Scientist: The target is a nucleotide pyrophosphohydrolase from a Candidatus Bathyarchaeota archaeon.

Target sequence: MDLRIFQNMMKERYGEEDKRRGAYFLFVVLSAEVGELADALKKEKSKNIEEELADIVFCCTALANYFEIDLEKALLSKYVEQTKEQISRKWGEPVEEWKGQNQ

Starting minibinder: SEEEDEEEEEELAEEVRELMRKLRRKKRKLEAEDEEEEEDEEDSEKDKIVRAVKIWIIDNLMKVLKFVAKQPINPEQMEEIIKAIRIVLKKL

Folding the sequences together gives this model.
Amino acid sequence: MDLRIFQNMMKERYGEEDKRRGAYFLFVVLSAEVGELADALKKEKSKNIEEELADIVFCCTALANYFEIDLEKALLSKYVEQTKEQISRKWGEPVEEWKGQNQ
Amino acid sequence: SEEEDEEEEEELAEEVRELMRKLRRKKRKLEAEDEEEEEDEEDSEKDKIVRAVKIWIIDNLMKVLKFVAKQPINPEQMEEIIKAIRIVLKKL
Repeated sequence: MDLRIFQNMMKERYGEEDKRRGAYFLFVVLSAEVGELADALKKEKSKNIEEELADIVFCCTALANYFEIDLEKALLSKYVEQTKEQISRKWGEPVEEWKGQNQ
Repeated sequence: SEEEDEEEEEELAEEVRELMRKLRRKKRKLEAEDEEEEEDEEDSEKDKIVRAVKIWIIDNLMKVLKFVAKQPINPEQMEEIIKAIRIVLKKL
């Protein structure tokens, strides 16, 4: 099943209710699943980890639907269409000002 | 009526204040557990990390609650947020 297809199915099932409850409600739900994942990692129970990862992805698709974001397109643009070196360069790029100061 | 609306708004504001107090209390309890641990075992380090994540979650929930309480938010949406935070608090 493709992520875009799953996201559209969740929009059909939950989209109207999620719009009514709001984005901050959806954030609170996601926060709960992050906490559950932390507990699952501590206990090292792979079934619980699997379930919490699925819940986190579900929450992400709900937020994406709320904001009308194509999550698959966002992932492709950010992590597939850029090389590992391009992504790392953006995070570890040197500060040019500091290099100049040492001369 | 305006009087009924004012009573609902004040009751909701009291719910927010009580929820804020519960969040602060849970945070302090987690911080106290962190200070009481003197073990060097690996399991103790995992417990500290999990508590740090839970404290971070509580901090963000309090930020959300403070922010939405200042917005002209729909009372129904505020009720849903309060209910959700209460559920999260019980799970932490």

Colleague: Every structure and binding outcome here is predicted by computation, not measured.

Scientist: What does I49→F do? The binder's I49, in helix 2, has no lasting contact with the target.

Colleague: It is predicted to be helpful, and this design becomes the parent. F49 rests on the target's A38, probably because the ring reaches farther and alanine leaves room for it. Elsewhere, binder K54 loses its salt bridge to target D39, and binder N60 its packing against target F27.

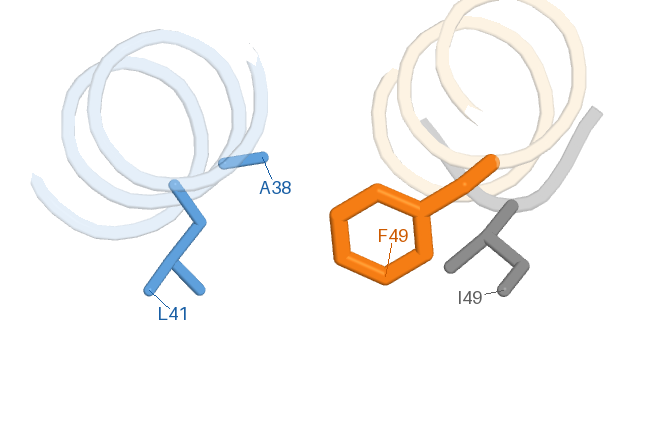
I49→F near target A38 and L41, with the old side chain gray, the new one orange and target residues blue. Throughout, dashed lines are the polar contacts of just the one model drawn; a bond that most other predictions lack is treated as absent in the text.

Scientist: How about L61→M + F67→I + E80→R + V88→F? In that order, the old residues touch the target's V28, Y24, R21 (through a salt bridge) and A32.

Colleague: The design scores below the parent, with no reliable binding arrangement. Arginine at 80 might repel the target's R21, but any of the four could contribute.

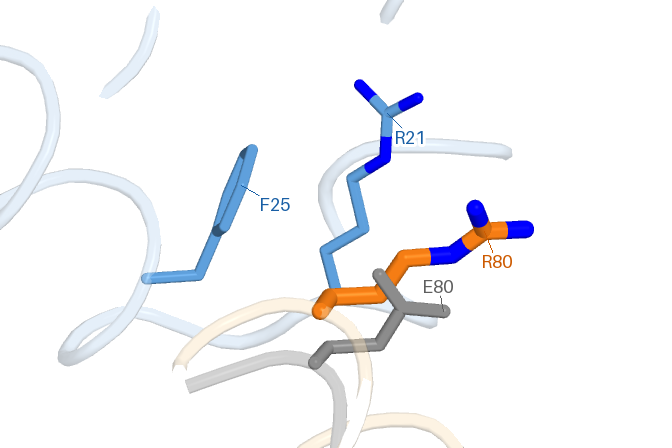
E80→R beside target R21 and F25.

Scientist: And F49→L + V64→F + V88→A + K91→Q? The first three lie against target A38, F27 and A32, while K91 grazes target E36.

Colleague: It is predicted to bind worse, and its placement is uncertain. Shrinking two hydrophobic side chains while enlarging another may spoil the fit.

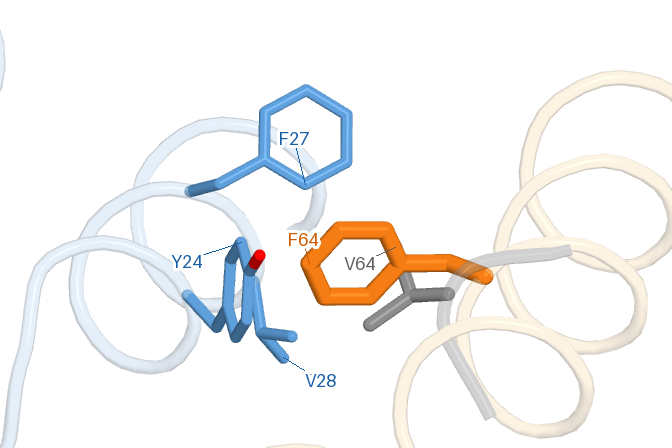
V64→F near target Y24, F27 and V28.

Scientist: What about V64→S alone, at that contact with the target's F27?

Colleague: Predicted affinity decreases, and no dependable complex emerges. Serine is smaller and polar, so it probably covers the aromatic ring poorly.

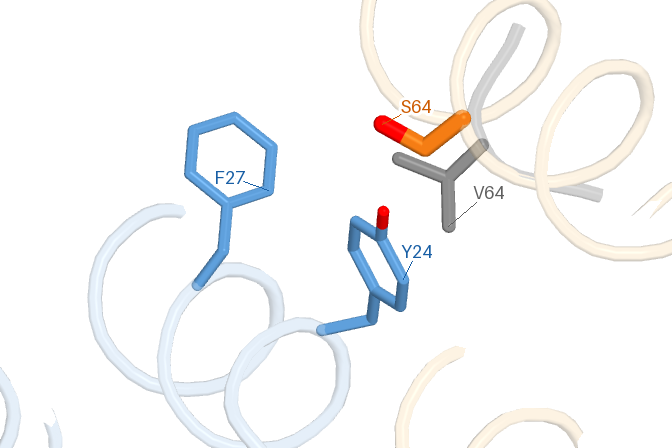
V64→S beside target Y24 and F27.

Scientist: Take V53→I + N60→A + F67→M + E80→Q. V53 meets target A38, N60 brushes target F27, F67 lies on target Y24, and E80 pairs with target R21.

Colleague: The set is predicted to be harmless but no gain, so the parent stays. All four keep their partners, with A60 now packing against F27, and binder Q77 gains contact with R21. Q80 forms no salt bridge, which suggests that charge pair is dispensable.

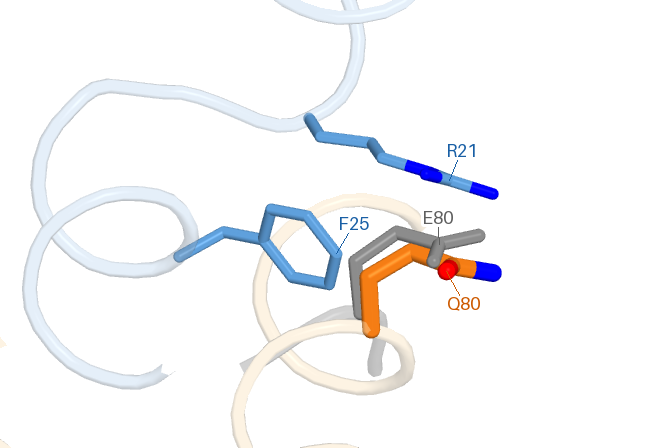
E80→Q near target R21 and F25.

Scientist: What happens with F49→I + F67→E + Q77→L? F49 covers target A38, F67 covers target Y24, and Q77 skims the target's K19 to G22.

Colleague: It scores far below the parent and cannot be placed with confidence. The set undoes the helpful phenylalanine and puts a charge where a ring met Y24; either could be costly.

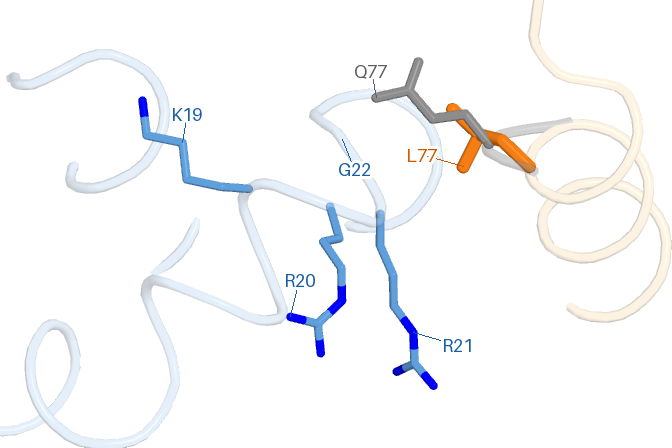
Q77→L near target K19, R20, R21 and G22.

Scientist: Consider V53→W + V68→Y + Q77→Y + A84→V. On the target, V53 touches A38, V68 touches Y24, Q77 lightly meets K19 to G22, and A84 faces F25 and V28.

Colleague: This is expected to hurt badly, leaving no trustworthy complex. Every side chain grows, so crowding is plausible, though no single substitution can be blamed.

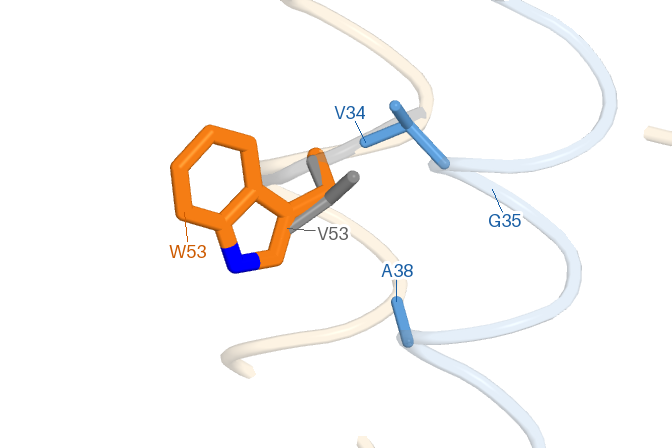
V53→W, overlaid on the parent's pose, near target V34, G35 and A38.

Scientist: What of E8→R + E35→A + I81→T? The binder's two glutamates, in helix 1, make no stable target contact. I81, in helix 3, sits against target Y24 and F25.

Colleague: Predicted affinity increases, making this the parent. T81 still meets Y24, and hydrogen-bonds to the backbone of F25. Binder Q77 gains a hydrogen bond to the backbone of target K19 and contacts with target R21 and G22. The smaller threonine may let helix 3 settle better, although R8 and A35, still off the interface, could act indirectly.

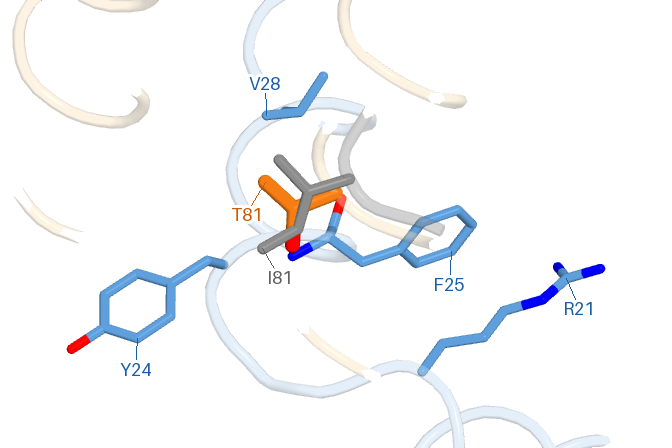
I81→T among target R21, Y24, F25 and V28.

Scientist: And F67→A + K83→E? F67 rests on the target's Y24, and K83 has no regular partner on the target.

Colleague: The pair scores above the parent and replaces it. A67 still reaches Y24, so a ring seems unnecessary there, while E83 stays off the interface. The contacts don't explain the gain.

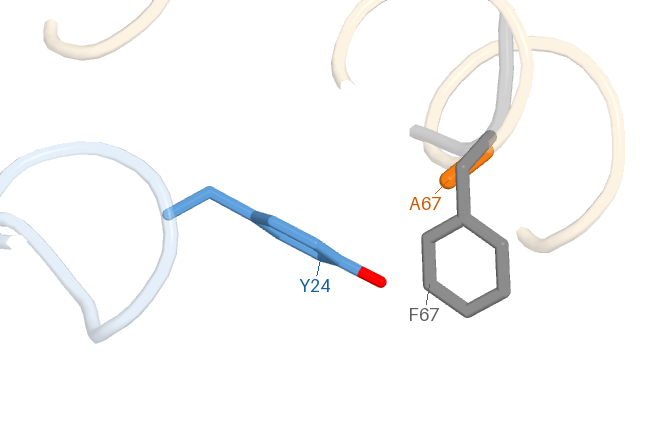
F67→A beside target Y24.

Scientist: How does D47→L + V64→I fare? D47 forms a salt bridge with target K42, and V64 touches target Y24 and F27.

Colleague: It is predicted to be harmful. L47 only grazes K42, and although I64 keeps both partners, binder A67 loses contact with Y24. The missing charge pair may be the cost, or the extra bulk at 64 may nudge the helix.

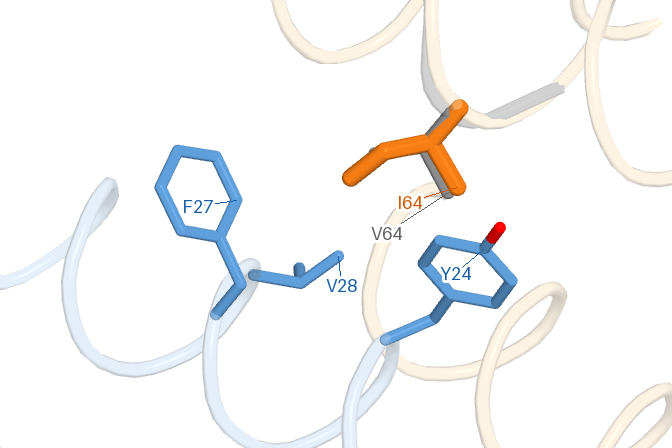
V64→I near target Y24, F27 and V28.

Scientist: Suppose we take D43→E + I57→V + E80→L + A84→L. D43 has no persistent target contact, I57 meets target S31, E80 now pairs with target R20 and R21, and A84 faces target F25 and V28.

Colleague: That is predicted to bind better and is carried forward. L80 trades the salt bridges for packing against R21 and F25, and L84 extends to target V29 as well. V57 only brushes target S31 and G35, and E43 stays clear. Binder N60 gains a hydrogen bond to S31, and binder V64 reaches V28. Fuller burial of the hydrophobic patch is a likely reason, but the credit belongs to the set.

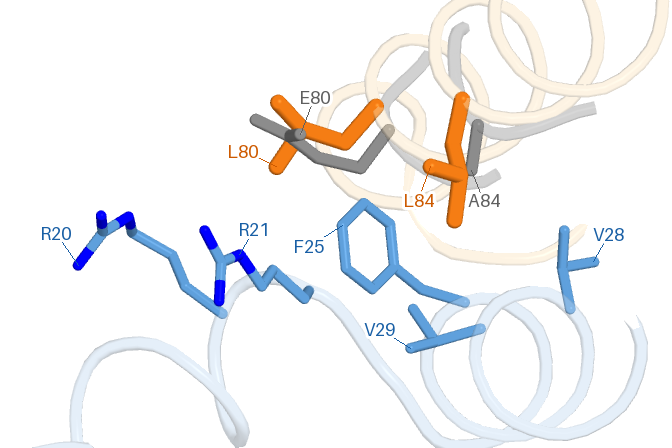
E80→L and A84→L near target R20, R21, F25, V28 and V29.

Scientist: What about F49→Y + L61→A + V68→A? F49 now spans target A38 and L41, L61 touches target V28, and V68 touches target Y24.

Colleague: Predicted affinity decreases sharply, and the binding position becomes uncertain. Two alanines may leave gaps over hydrophobic surface, and tyrosine brings a hydroxyl to a nonpolar spot.

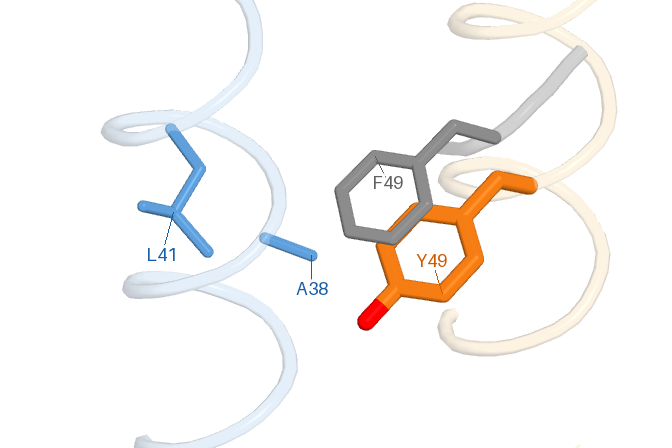
F49→Y beside target A38 and L41.

Scientist: And K46→Y + D47→Y + V64→W + T81→M? K46 and D47 form salt bridges with target E44 and K42, respectively. V64 nestles among target Y24, F27 and V28, and T81 touches Y24.

Colleague: It is predicted to bind far worse, with no convincing complex. Both charge pairs become impossible, and tryptophan is probably too large for the space at 64.

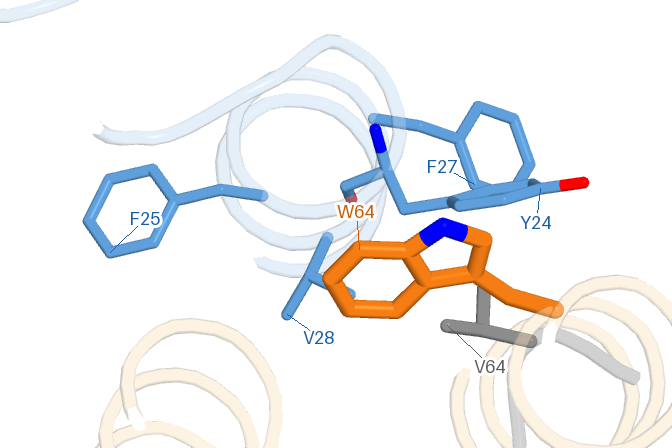
V64→W, overlaid on the parent's pose, near target Y24, F25, F27 and V28.

Scientist: Then L61→V + V64→K + Q77→D + L80→A? L61 and V64 cover the target's patch around V28, Q77 bonds to the backbone of target K19, and L80 lies on target R21 and F25.

Colleague: The design scores far below the parent and finds no reliable placement. Lysine would put a charge in a hydrophobic patch, and the three shorter side chains may fall short of their partners.

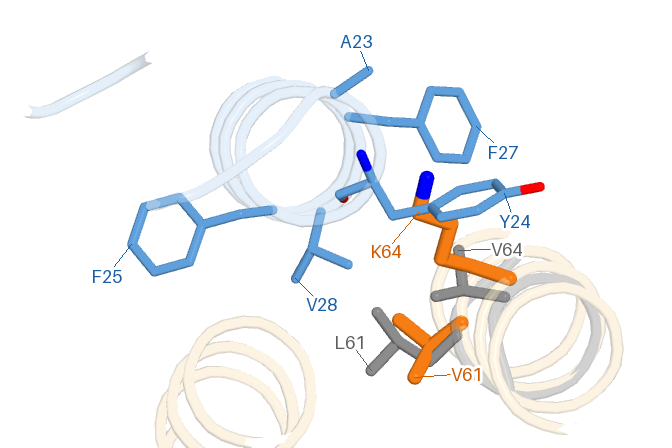
V64→K and L61→V, overlaid on the parent's pose, near target Y24, F27 and V28.

Scientist: How about E14→A + L61→M + V68→M + I73→P? E14 is off the interface, L61 meets target V28, and both V68 and the loop residue I73 touch target Y24.

Colleague: This is expected to help, and it becomes the parent. M61 and M68 keep the same partners, while P73 and A14 make no stable target contact. Flexible methionines may fit more closely, or proline may stiffen the loop, but the contacts don't settle it. L61→M also appeared in a set that scored below its parent, so a group's result is no verdict on each member.

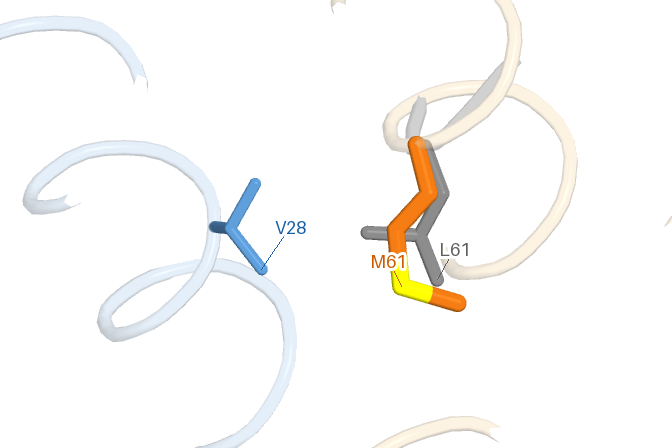
L61→M beside target V28.

Scientist: What does R86→Q do? R86 is in the binder's helix 3, without a steady target contact.

Colleague: Predicted affinity is essentially unchanged, and the parent stays. Q86 finds no partner either, which probably explains the indifference.

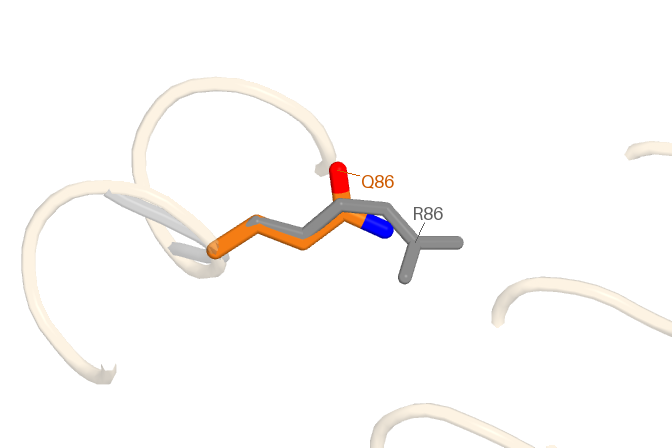
R86→Q, with no target residue close enough to draw.

Scientist: And A32→E + K54→H + R86→Q? None of these binder residues holds a contact with the target in the parent.

Colleague: The design scores level with the parent and is not kept. H54 hydrogen-bonds to target D39, while the other two remain off the interface. A bond at the interface's edge may add little because water competes for it.

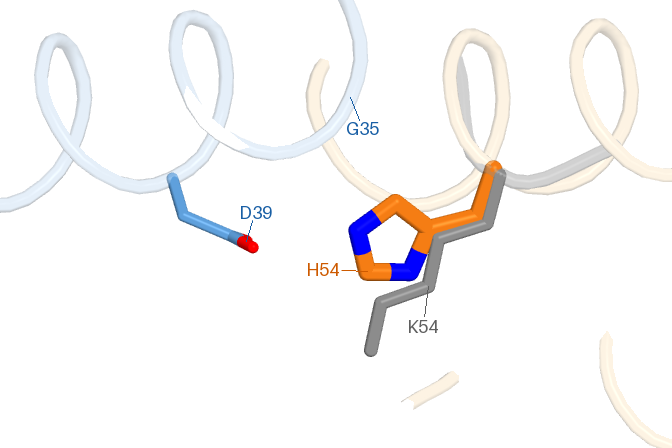
K54→H near target G35 and D39.

Scientist: What about V50→Y + N60→A? V50 touches target K42, and N60 lies on target F27 while hydrogen-bonding to target S31.

Colleague: The pair is expected to hurt. Y50 contacts target D39 and K42, but A60 merely brushes its partners, and binder V53 and V57 lose their packing on target V34 and S31. Tyrosine may prop the helix away. N60→A was tolerated in an earlier set, but that parent had no S31 bond to lose.

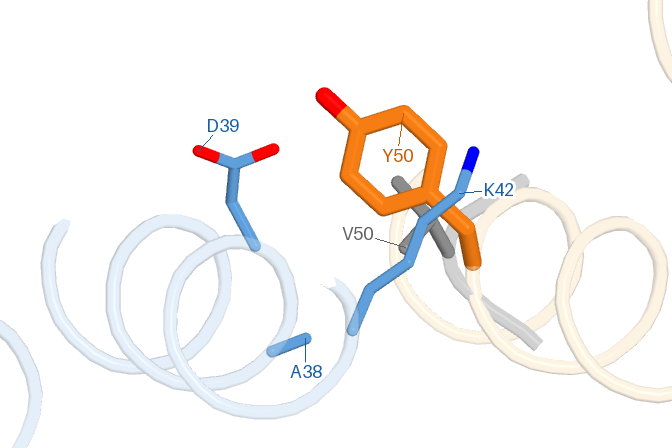
V50→Y near target A38, D39 and K42.

Scientist: And E11→A + E42→D + K90→G? These binder residues, one in each helix, have no lasting target contacts.

Colleague: They are predicted to be harmless, without improving on the parent. The replacements stay off the interface too, which is probably why.

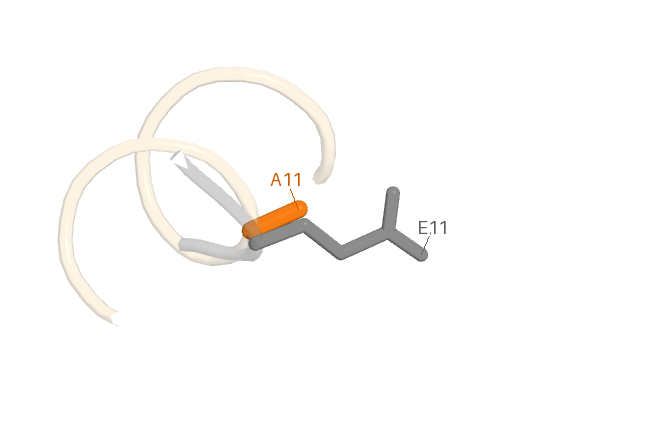
E11→A, with no target residue within drawing range.

Scientist: Which design comes out best overall?

Colleague: The parent formed by E14→A + L61→M + V68→M + I73→P, which also inherits the substitutions of the earlier parents. It is predicted to bind far better than the start, with a confidently modelled interface.

Its sequence is: SEEEDEEREEELAAEVRELMRKLRRKKRKLEAEDAEEEEDEEESEKDKFVRAVKIWVIDNMMKVLKAMAKQPPNPEQMELTIELIRIVLKKL

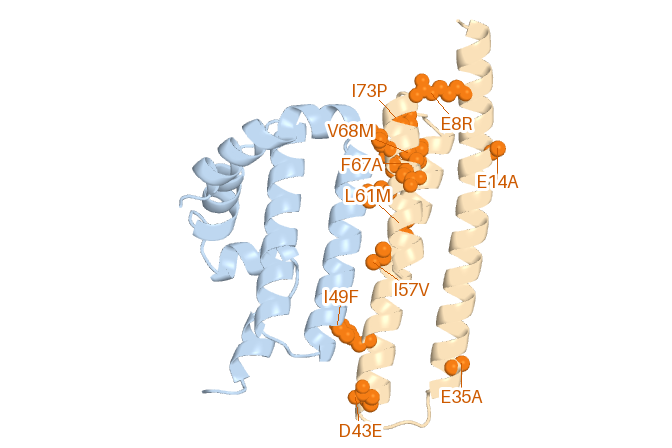
The final complex, with the target pale blue, the binder pale orange and side chains that differ from the start as orange spheres.

Scientist: What does this target want from a binder?

Colleague: The predictions favor hydrophobic side chains from helices 2 and 3 covering the target's Y24, F25, F27, V28 and V29. On the binder, that means methionines at 61 and 68, leucines at 80 and 84, I85, and the compact V64, A67 and T81, though most of these were only assessed in groups. Farther along, binder V88 covers target A32, and binder F49, the one gain isolated to a single substitution, covers target A38 and L41. Binder V53, W56 and V57 line the stretch from target S31 to A38.

Polar partners border this surface. Binder N60 bonds to target S31 and binder Q77 to the backbone of target K19, while binder K46, D47 and K91 pair with target E44, K42 and E36, respectively.

The predictions argue most clearly against serine at binder position 64, and every design replacing that valine scores below its parent. Less certainly, they disfavor large aromatics at 50 or 53, shorter side chains at 61 and 68, charges on the hydrophobic patch, and losing the salt bridge at 47.